# Editing a nanobody against ribosomal protein uL29

The starting design is a 124-residue nanobody that sits against the helices of bacterial large ribosomal subunit protein uL29, gripping mostly with its CDR3 loop. All structures and binding effects here are computed, not measured.

Target sequence: MKARELQELRQGSSPQDLQEKVQDLKSELFNLRFQLATGQLENPMRIREVKKSIAQIKTILREKELRAFEQ

Starting nanobody: QVQLVESVGGLVQPGDSLRLSCAASGPTGNVKVMAWFRQVPGKEREFVSHITGDGVTNYADSVEGRFTISRDSAKRTVYLQMNTLAPEDTAAYYCAAALKYYLFLDDPSLYDSWGQGTLVTVSS

This is the structural model for those sequences.
Amino acid sequence: MKARELQELRQGSSPQDLQEKVQDLKSELFNLRFQLATGQLENPMRIREVKKSIAQIKTILREKELRAFEQ
Amino acid sequence: QVQLVESVGGLVQPGDSLRLSCAASGPTGNVKVMAWFRQVPGKEREFVSHITGDGVTNYADSVEGRFTISRDSAKRTVYLQMNTLAPEDTAAYYCAAALKYYLFLDDPSLYDSWGQGTLVTVSS
Repeated sequence: MKARELQELRQGSSPQDLQEKVQDLKSELFNLRFQLATGQLENPMRIREVKKSIAQIKTILREKELRAFEQ
Repeated sequence: QVQLVESVGGLVQPGDSLRLSCAASGPTGNVKVMAWFRQVPGKEREFVSHITGDGVTNYADSVEGRFTISRDSAKRTVYLQMNTLAPEDTAAYYCAAALKYYLFLDDPSLYDSWGQGTLVTVSS
């Protein structure tokens, strides 16, 4: 994801919305891996981008959880 | 199932503007993404724009700066404002809805519901 999109998620998305995005992106990742294995995936770089985005959203989710405990 | 109804398109001149709308009905609470696609006969459907439930927008390179996607969540309606229209924008325009947040939403196969399409013709 681009930095602006991540900033919008930090400011505006609930932990529940972020968890839903992670689950949906995991489903996307599974579909892309299946397409790669069957020779149908035209752009393998998409797998790397989805993995990166999952990790980025999980980091934001952990940041929100840590702040809730400190307040 | 979510049902999508596009507004009537039109015949316009190069440089004109046109606004399309798409009204969603049925179980719209699960819709995560609304999008516009377009199709020229003999070609695959081409991504135009999408807007997420969070309000994040994306555009195809060919329309960025000229087209604007927006929504009225109270009426379950999405809009496509098309400015500076050119003959290459002539196509059938389709509204689409997805029930999941995917990163790559330019693939038509990822959309769960589709409108019937509306024709936009820009004379040459």

Numbering runs sequentially along each chain, without an antibody scheme. In CDR3, K100 through F104 lie across target residues including K21, D24, E28 and V50, while D106 forms a salt bridge with R46. K32 in CDR1 pairs with target E20, and D54 in CDR2 with target K21. Every edit is to the nanobody, and each candidate is built from and compared with the best design so far.

## 1. Y101E

Q: CDR3's Y101 rests against target K21 and has a backbone hydrogen bond with D24. What does glutamate do here?

A: The modelled interface deteriorates sharply, leaving no reliable placement for the nanobody. Glutamate could pair with K21, but it removes a broad ring and brings negative charge near target E20 and D24, either of which may be costly.

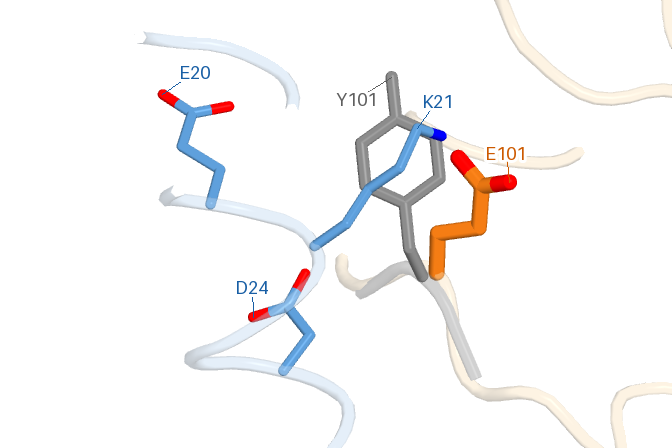
Y101E overlaid on the earlier pose near target E20, K21 and D24, with the old side chain gray, the new one orange and target residues blue. Throughout, dashed lines are the polar contacts of just the one model drawn; the text follows the consensus of the predictions, so the two can differ.

## 2. Y101V and D106A

Q: Y101 contacts target K21 and D24, and D106 pairs with R46. How do valine and alanine compare?

A: The modelled interaction gets much weaker, and no dependable pose emerges. Valine has less reach and alanine cannot form a salt bridge, so either could be responsible.

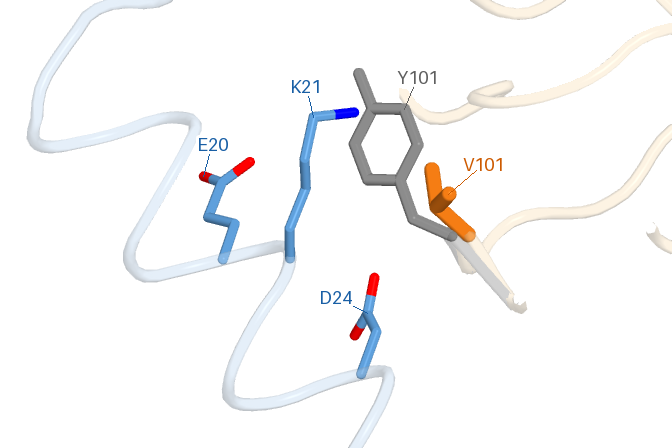
Y101V overlaid on the earlier pose, with target E20, K21 and D24.

## 3. L103P and F104E

Q: L103 touches target M1, E49, V50 and S53, while F104 covers R46, E49 and V50. Both backbones hydrogen-bond to E28. What happens with proline and glutamate?

A: This pair is expected to hurt badly, and the nanobody's position becomes uncertain. Proline lacks a backbone NH to donate, and glutamate may be repelled by E28 and E49.

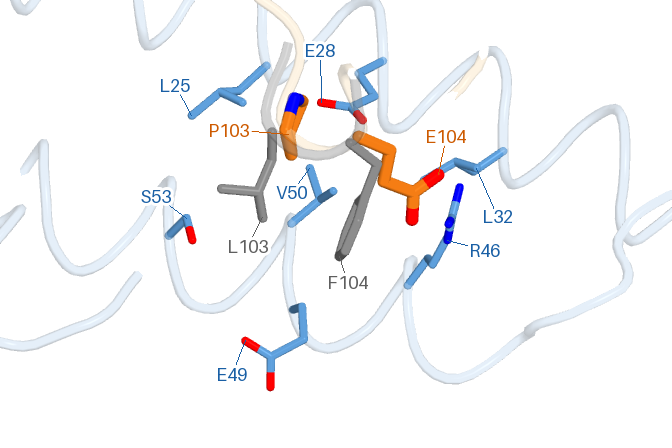
L103P and F104E overlaid on the earlier pose, with target E28, R46, E49 and V50.

## 4. N58P and Y101I

Q: CDR2's N58 only grazes target E5, while Y101 lies against K21. What follows from proline at 58 and isoleucine at 101?

A: The modelled interface deteriorates severely, with no trustworthy pose. Isoleucine may be a poor substitute for a flat ring, though proline could also distort CDR2.

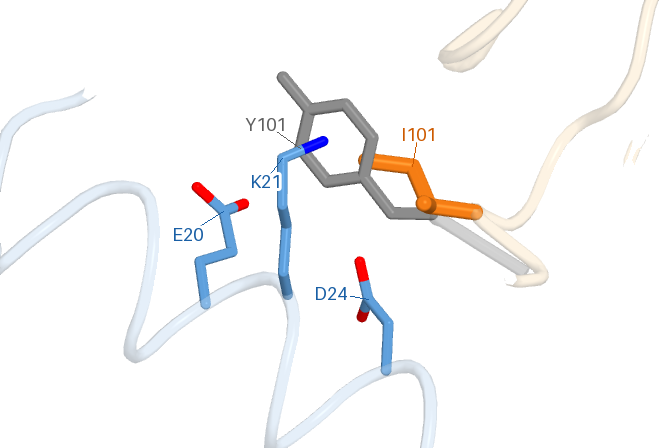
Y101I with target E20, K21 and D24.

## 5. K32Q and Y102L

Q: K32 forms a salt bridge with target E20, and CDR3's Y102 leans on E28. How do glutamine and leucine fare?

A: The modelled interaction gets far weaker, and the complex has no settled arrangement. Losing a positive charge beside an acidic patch is a plausible cause, but the leucine's share is unknown.

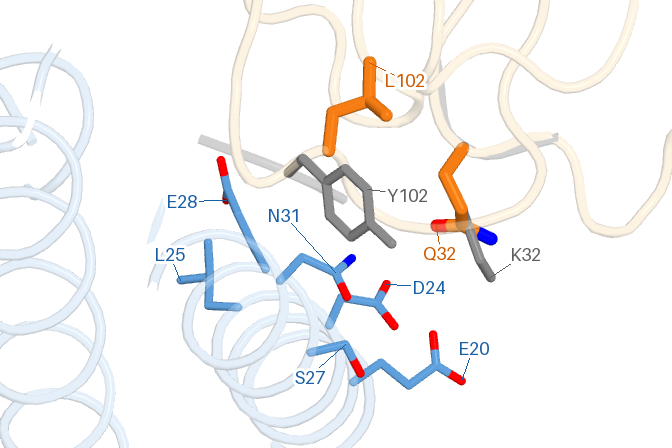
K32Q and Y102L overlaid on the earlier pose, with target E20, D24 and E28.

## 6. N58D and Y102K

Q: N58 brushes target E5, and Y102 rests on E28. What if both become charged?

A: The modelled interaction gets weaker. D58 pairs with target R4 but sits near the like-charged E5, while K102 still contacts E28. F104 loses its backbone bond to E28 and D106 its bridge to R46, which may outweigh the new pairing.

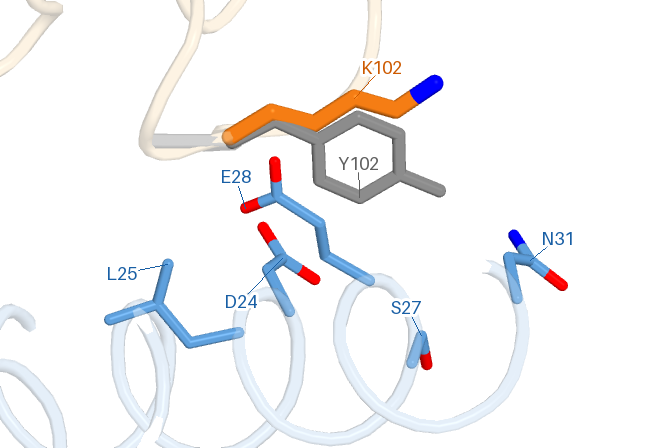
Y102K with target D24, S27 and E28.

## 7. L103R

Q: L103 nestles among target M1, E49, V50 and S53, its backbone bonded to E28. What does arginine bring?

A: It is expected to hurt greatly, and no credible pose remains. Despite the nearby glutamates, this partly hydrophobic spot probably suits a compact, nonpolar side chain better than a long, charged one.

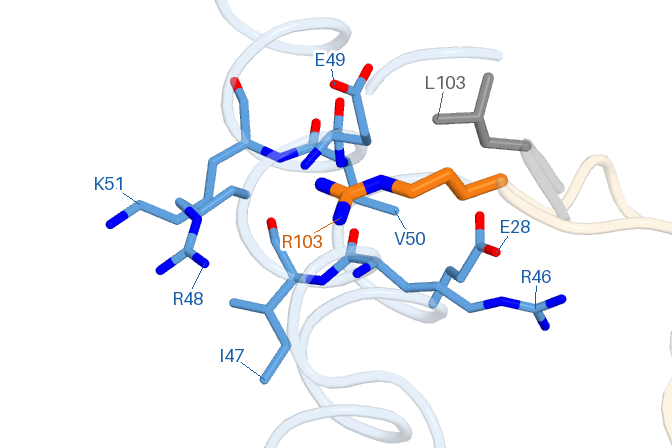
L103R overlaid on the earlier pose, with target E28, E49 and V50.

## 8. Y101R and F104Q

Q: Y101 lies on target K21, and F104 on R46, E49 and V50. What comes of exchanging these rings for arginine and glutamine?

A: The modelled interface deteriorates drastically, leaving the placement unresolved. Arginine beside K21 may add repulsion to the loss of packing, though the two edits cannot be separated.

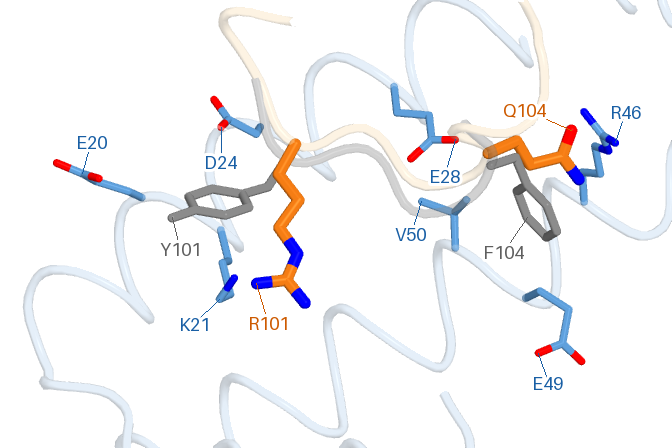
Y101R and F104Q overlaid on the earlier pose, with target K21, D24, R46 and V50.

## 9. F104R

Q: F104 covers target R46, E49 and V50, with a backbone bond to E28. How does arginine compare?

A: The modelled interaction is about as strong as before, and the edit is not kept. R104 trades those contacts for a salt bridge with E49. The nanobody's T57 gains backbone bonds with target R4 and E8, while K32 and D106 lose their bridges, so gains and losses seem to cancel.

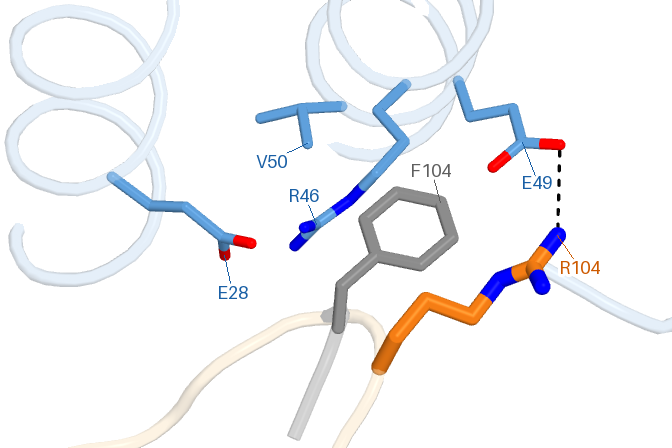
F104R with target E28, R46, E49 and V50.

## 10. F104Y

Q: What about tyrosine in place of F104, against the same target residues R46, E49 and V50?

A: The modelled interface holds steady, and the starting design remains the best design so far. Y104 preserves the packing and the backbone bond to E28, suggesting that its hydroxyl is tolerated but adds little.

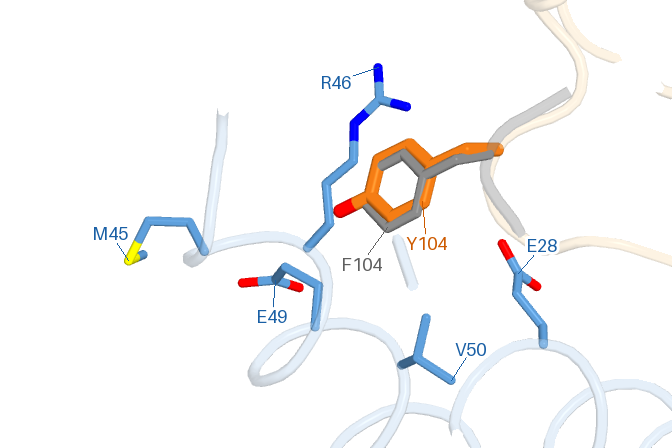
F104Y with target E28, R46, E49 and V50.

## 11. G55N

Q: CDR2's G55 has no consistent contact with the target. What does asparagine do there?

A: The modelled interface improves, and G55N is carried forward. N55 only skims target E8, but nearby T57 gains backbone and side-chain hydrogen bonds with R4. The benefit may be indirect, with the less flexible asparagine helping to position the loop.

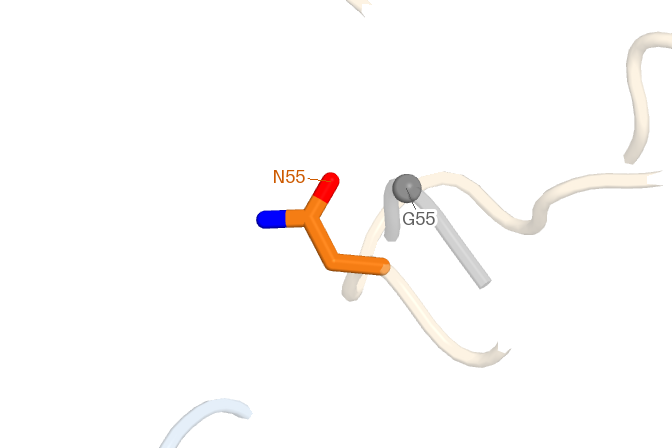
G55N, with no target residue near enough to be drawn.

## 12. T57Y and K100R

Q: T57 now hydrogen-bonds to target R4, and K100 lies against D24 in a salt bridge. What changes with tyrosine and arginine?

A: The modelled interaction gets stronger, and both edits stay. Y57 retains the backbone bond and rests against R4, while R100 only lightly contacts D24 and S27. Aromatic rings suit arginine's flat end, a plausible source of the gain, although neither edit is tested alone.

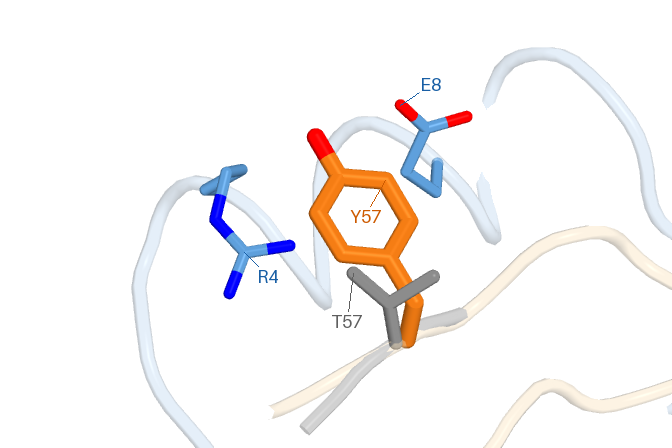
T57Y with target R4 and E8.

## 13. V56L and N58D

Q: In the best design so far, CDR2's V56 touches target E5 and L9, and N58 hydrogen-bonds to E5. How do leucine and aspartate fare?

A: Together they are expected to help, and both are kept. L56 contacts the same residues, perhaps more snugly, and D58 forms a salt bridge with target K2. Y57 adds a hydrogen bond to R4, and Y101 reaches M1. In candidate 6, D58 paired with R4 instead, so its value may depend on the accompanying edits.

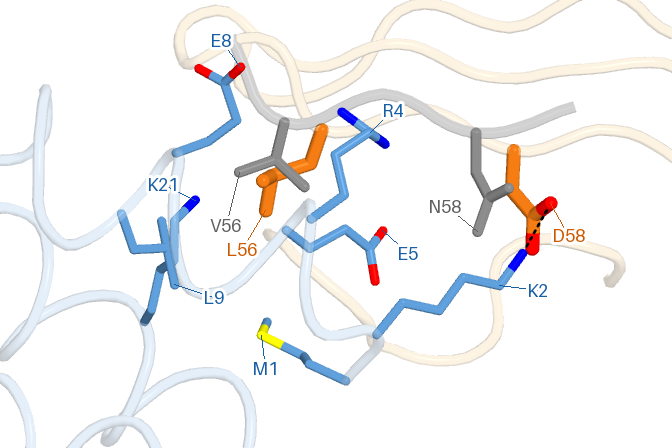
V56L and N58D with target K2, R4, E5 and L9.

## 14. Y57T and Y102W

Q: Y57 rests on and hydrogen-bonds to target R4, while Y102 meets E28. What happens with threonine and tryptophan?

A: The modelled interaction gets much weaker. T57 keeps only the backbone bond to R4, and W102 still contacts E28. D54 and D58 now sit near the like-charged target D17 and E5, and D106 loses R46. A looser CDR2, a bulkier CDR3 or both may be responsible.

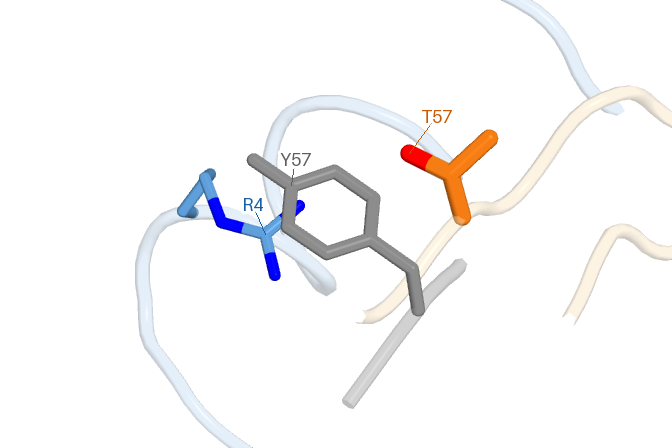
Y57T with target R4.

## 15. Y102R and F104Y

Q: Y102 leans on target E28, and F104 on R46, E49 and V50. What do arginine and tyrosine do together?

A: The modelled interface is essentially unchanged, and neither edit is adopted. Both new residues keep their predecessors' contacts, with R102 forming no salt bridge to E28. A ring therefore seems optional at 102.

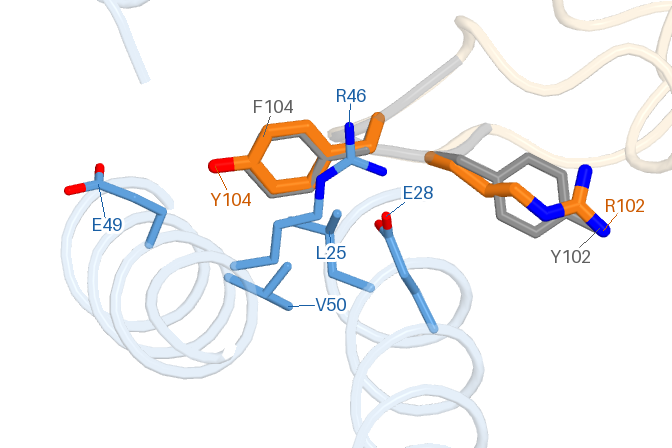
Y102R and F104Y with target E28, R46, E49 and V50.

## 16. D54Q and Y101R

Q: D54 hydrogen-bonds to target S13 and pairs with K21. Y101 now touches M1, K21 and L25, with its backbone bond to D24. How do glutamine and arginine compare?

A: The modelled interface deteriorates steeply, and no convincing pose is found. K21 would lose both an opposite charge and a ring while gaining a positive neighbour, a likely poor exchange.

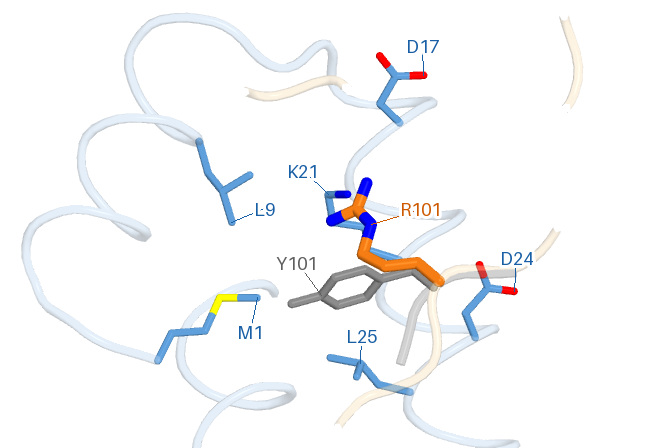
Y101R overlaid on the earlier pose, with target M1, K21, D24 and L25.

## 17. R100Q

Q: In the best design so far, R100 forms a salt bridge with target D24. What does neutral glutamine do?

A: This edit is expected to hurt considerably. The nanobody adopts a different pose, with Q100 against target R48 and hydrogen-bonded to K51. Positive charge facing D24 probably helps hold the original orientation.

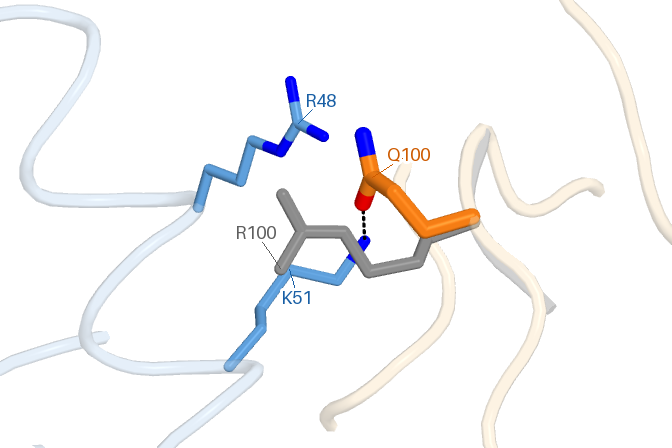
R100Q with target R48 and K51.

## 18. D54H

Q: D54 engages target S13 and K21. What is the effect of histidine?

A: The modelled interaction gets weaker. H54 finds no lasting partner, and Y57 loses a hydrogen bond to R4. Histidine lacks the negative charge that suits K21, which probably loosens CDR2.

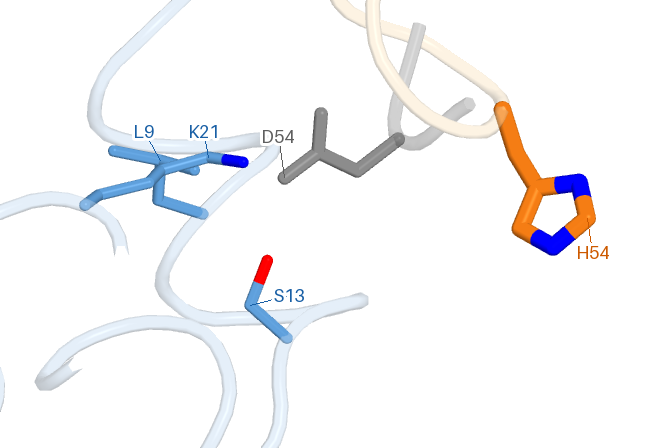
D54H with target L9, S13 and K21.

## 19. Y101F and L103Y

Q: Y101 lies against target M1, K21 and L25, and L103 against M1, E49, V50 and S53. How do phenylalanine and tyrosine fit?

A: The modelled interaction gets far weaker, with no reliable pose. Tyrosine may be too large for the leucine's site, or Y101's hydroxyl may matter in a way the contacts do not reveal.

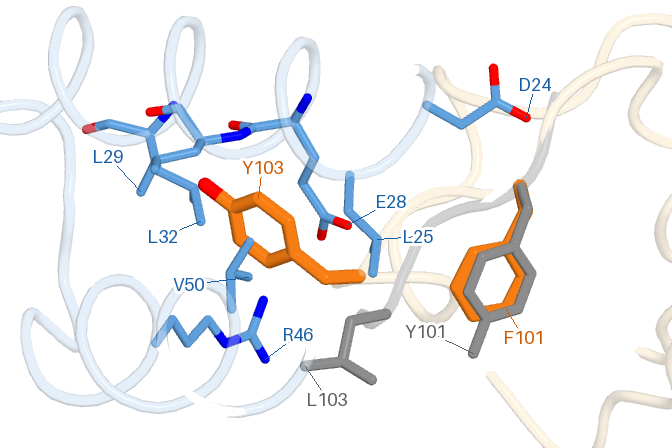
Y101F and L103Y overlaid on the earlier pose, with target L25, E28 and V50.

## What uL29 asks of a binder

The overall best is candidate 13, carrying G55N, V56L, T57Y, N58D and K100R. Its modelled interaction is much stronger than the starting design's, and its interface is predicted with confidence.

Final nanobody: QVQLVESVGGLVQPGDSLRLSCAASGPTGNVKVMAWFRQVPGKEREFVSHITGDNLYDYADSVEGRFTISRDSAKRTVYLQMNTLAPEDTAAYYCAAALRYYLFLDDPSLYDSWGQGTLVTVSS

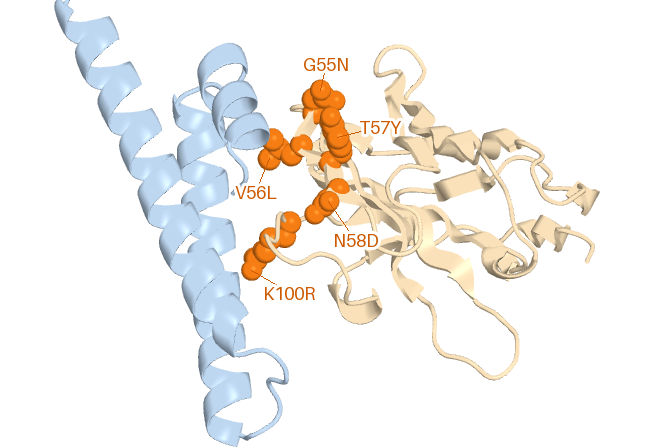
The final complex, with the target pale blue, the nanobody pale orange and the side chains that differ from the start as orange spheres.

In CDR3, the predictions favor tyrosine at 101 against target M1, K21 and L25, and leucine at 103 beside V50. They also favor preserving the backbone bonds to D24 and E28. Positions 102 and 104 allow more variety, with arginine tolerated at 102 alongside tyrosine at 104, and either tyrosine or arginine tolerated alone at 104.

Around that core, they favor matched charges: a positive residue at 100 for target D24 and aspartate at 54 for K21. K32 facing E20 and D24, and D106 facing R46, fit this pattern, though neither is edited alone.

The predicted gains cluster in CDR2, facing the target's N-terminal end. The favored set is asparagine at 55, leucine at 56 against E5 and L9, tyrosine at 57 on R4, and aspartate at 58 near K2, with only G55N shown to help by itself. The predictions argue against replacing Y101 or L103, and against removing the charge at 54 or 100.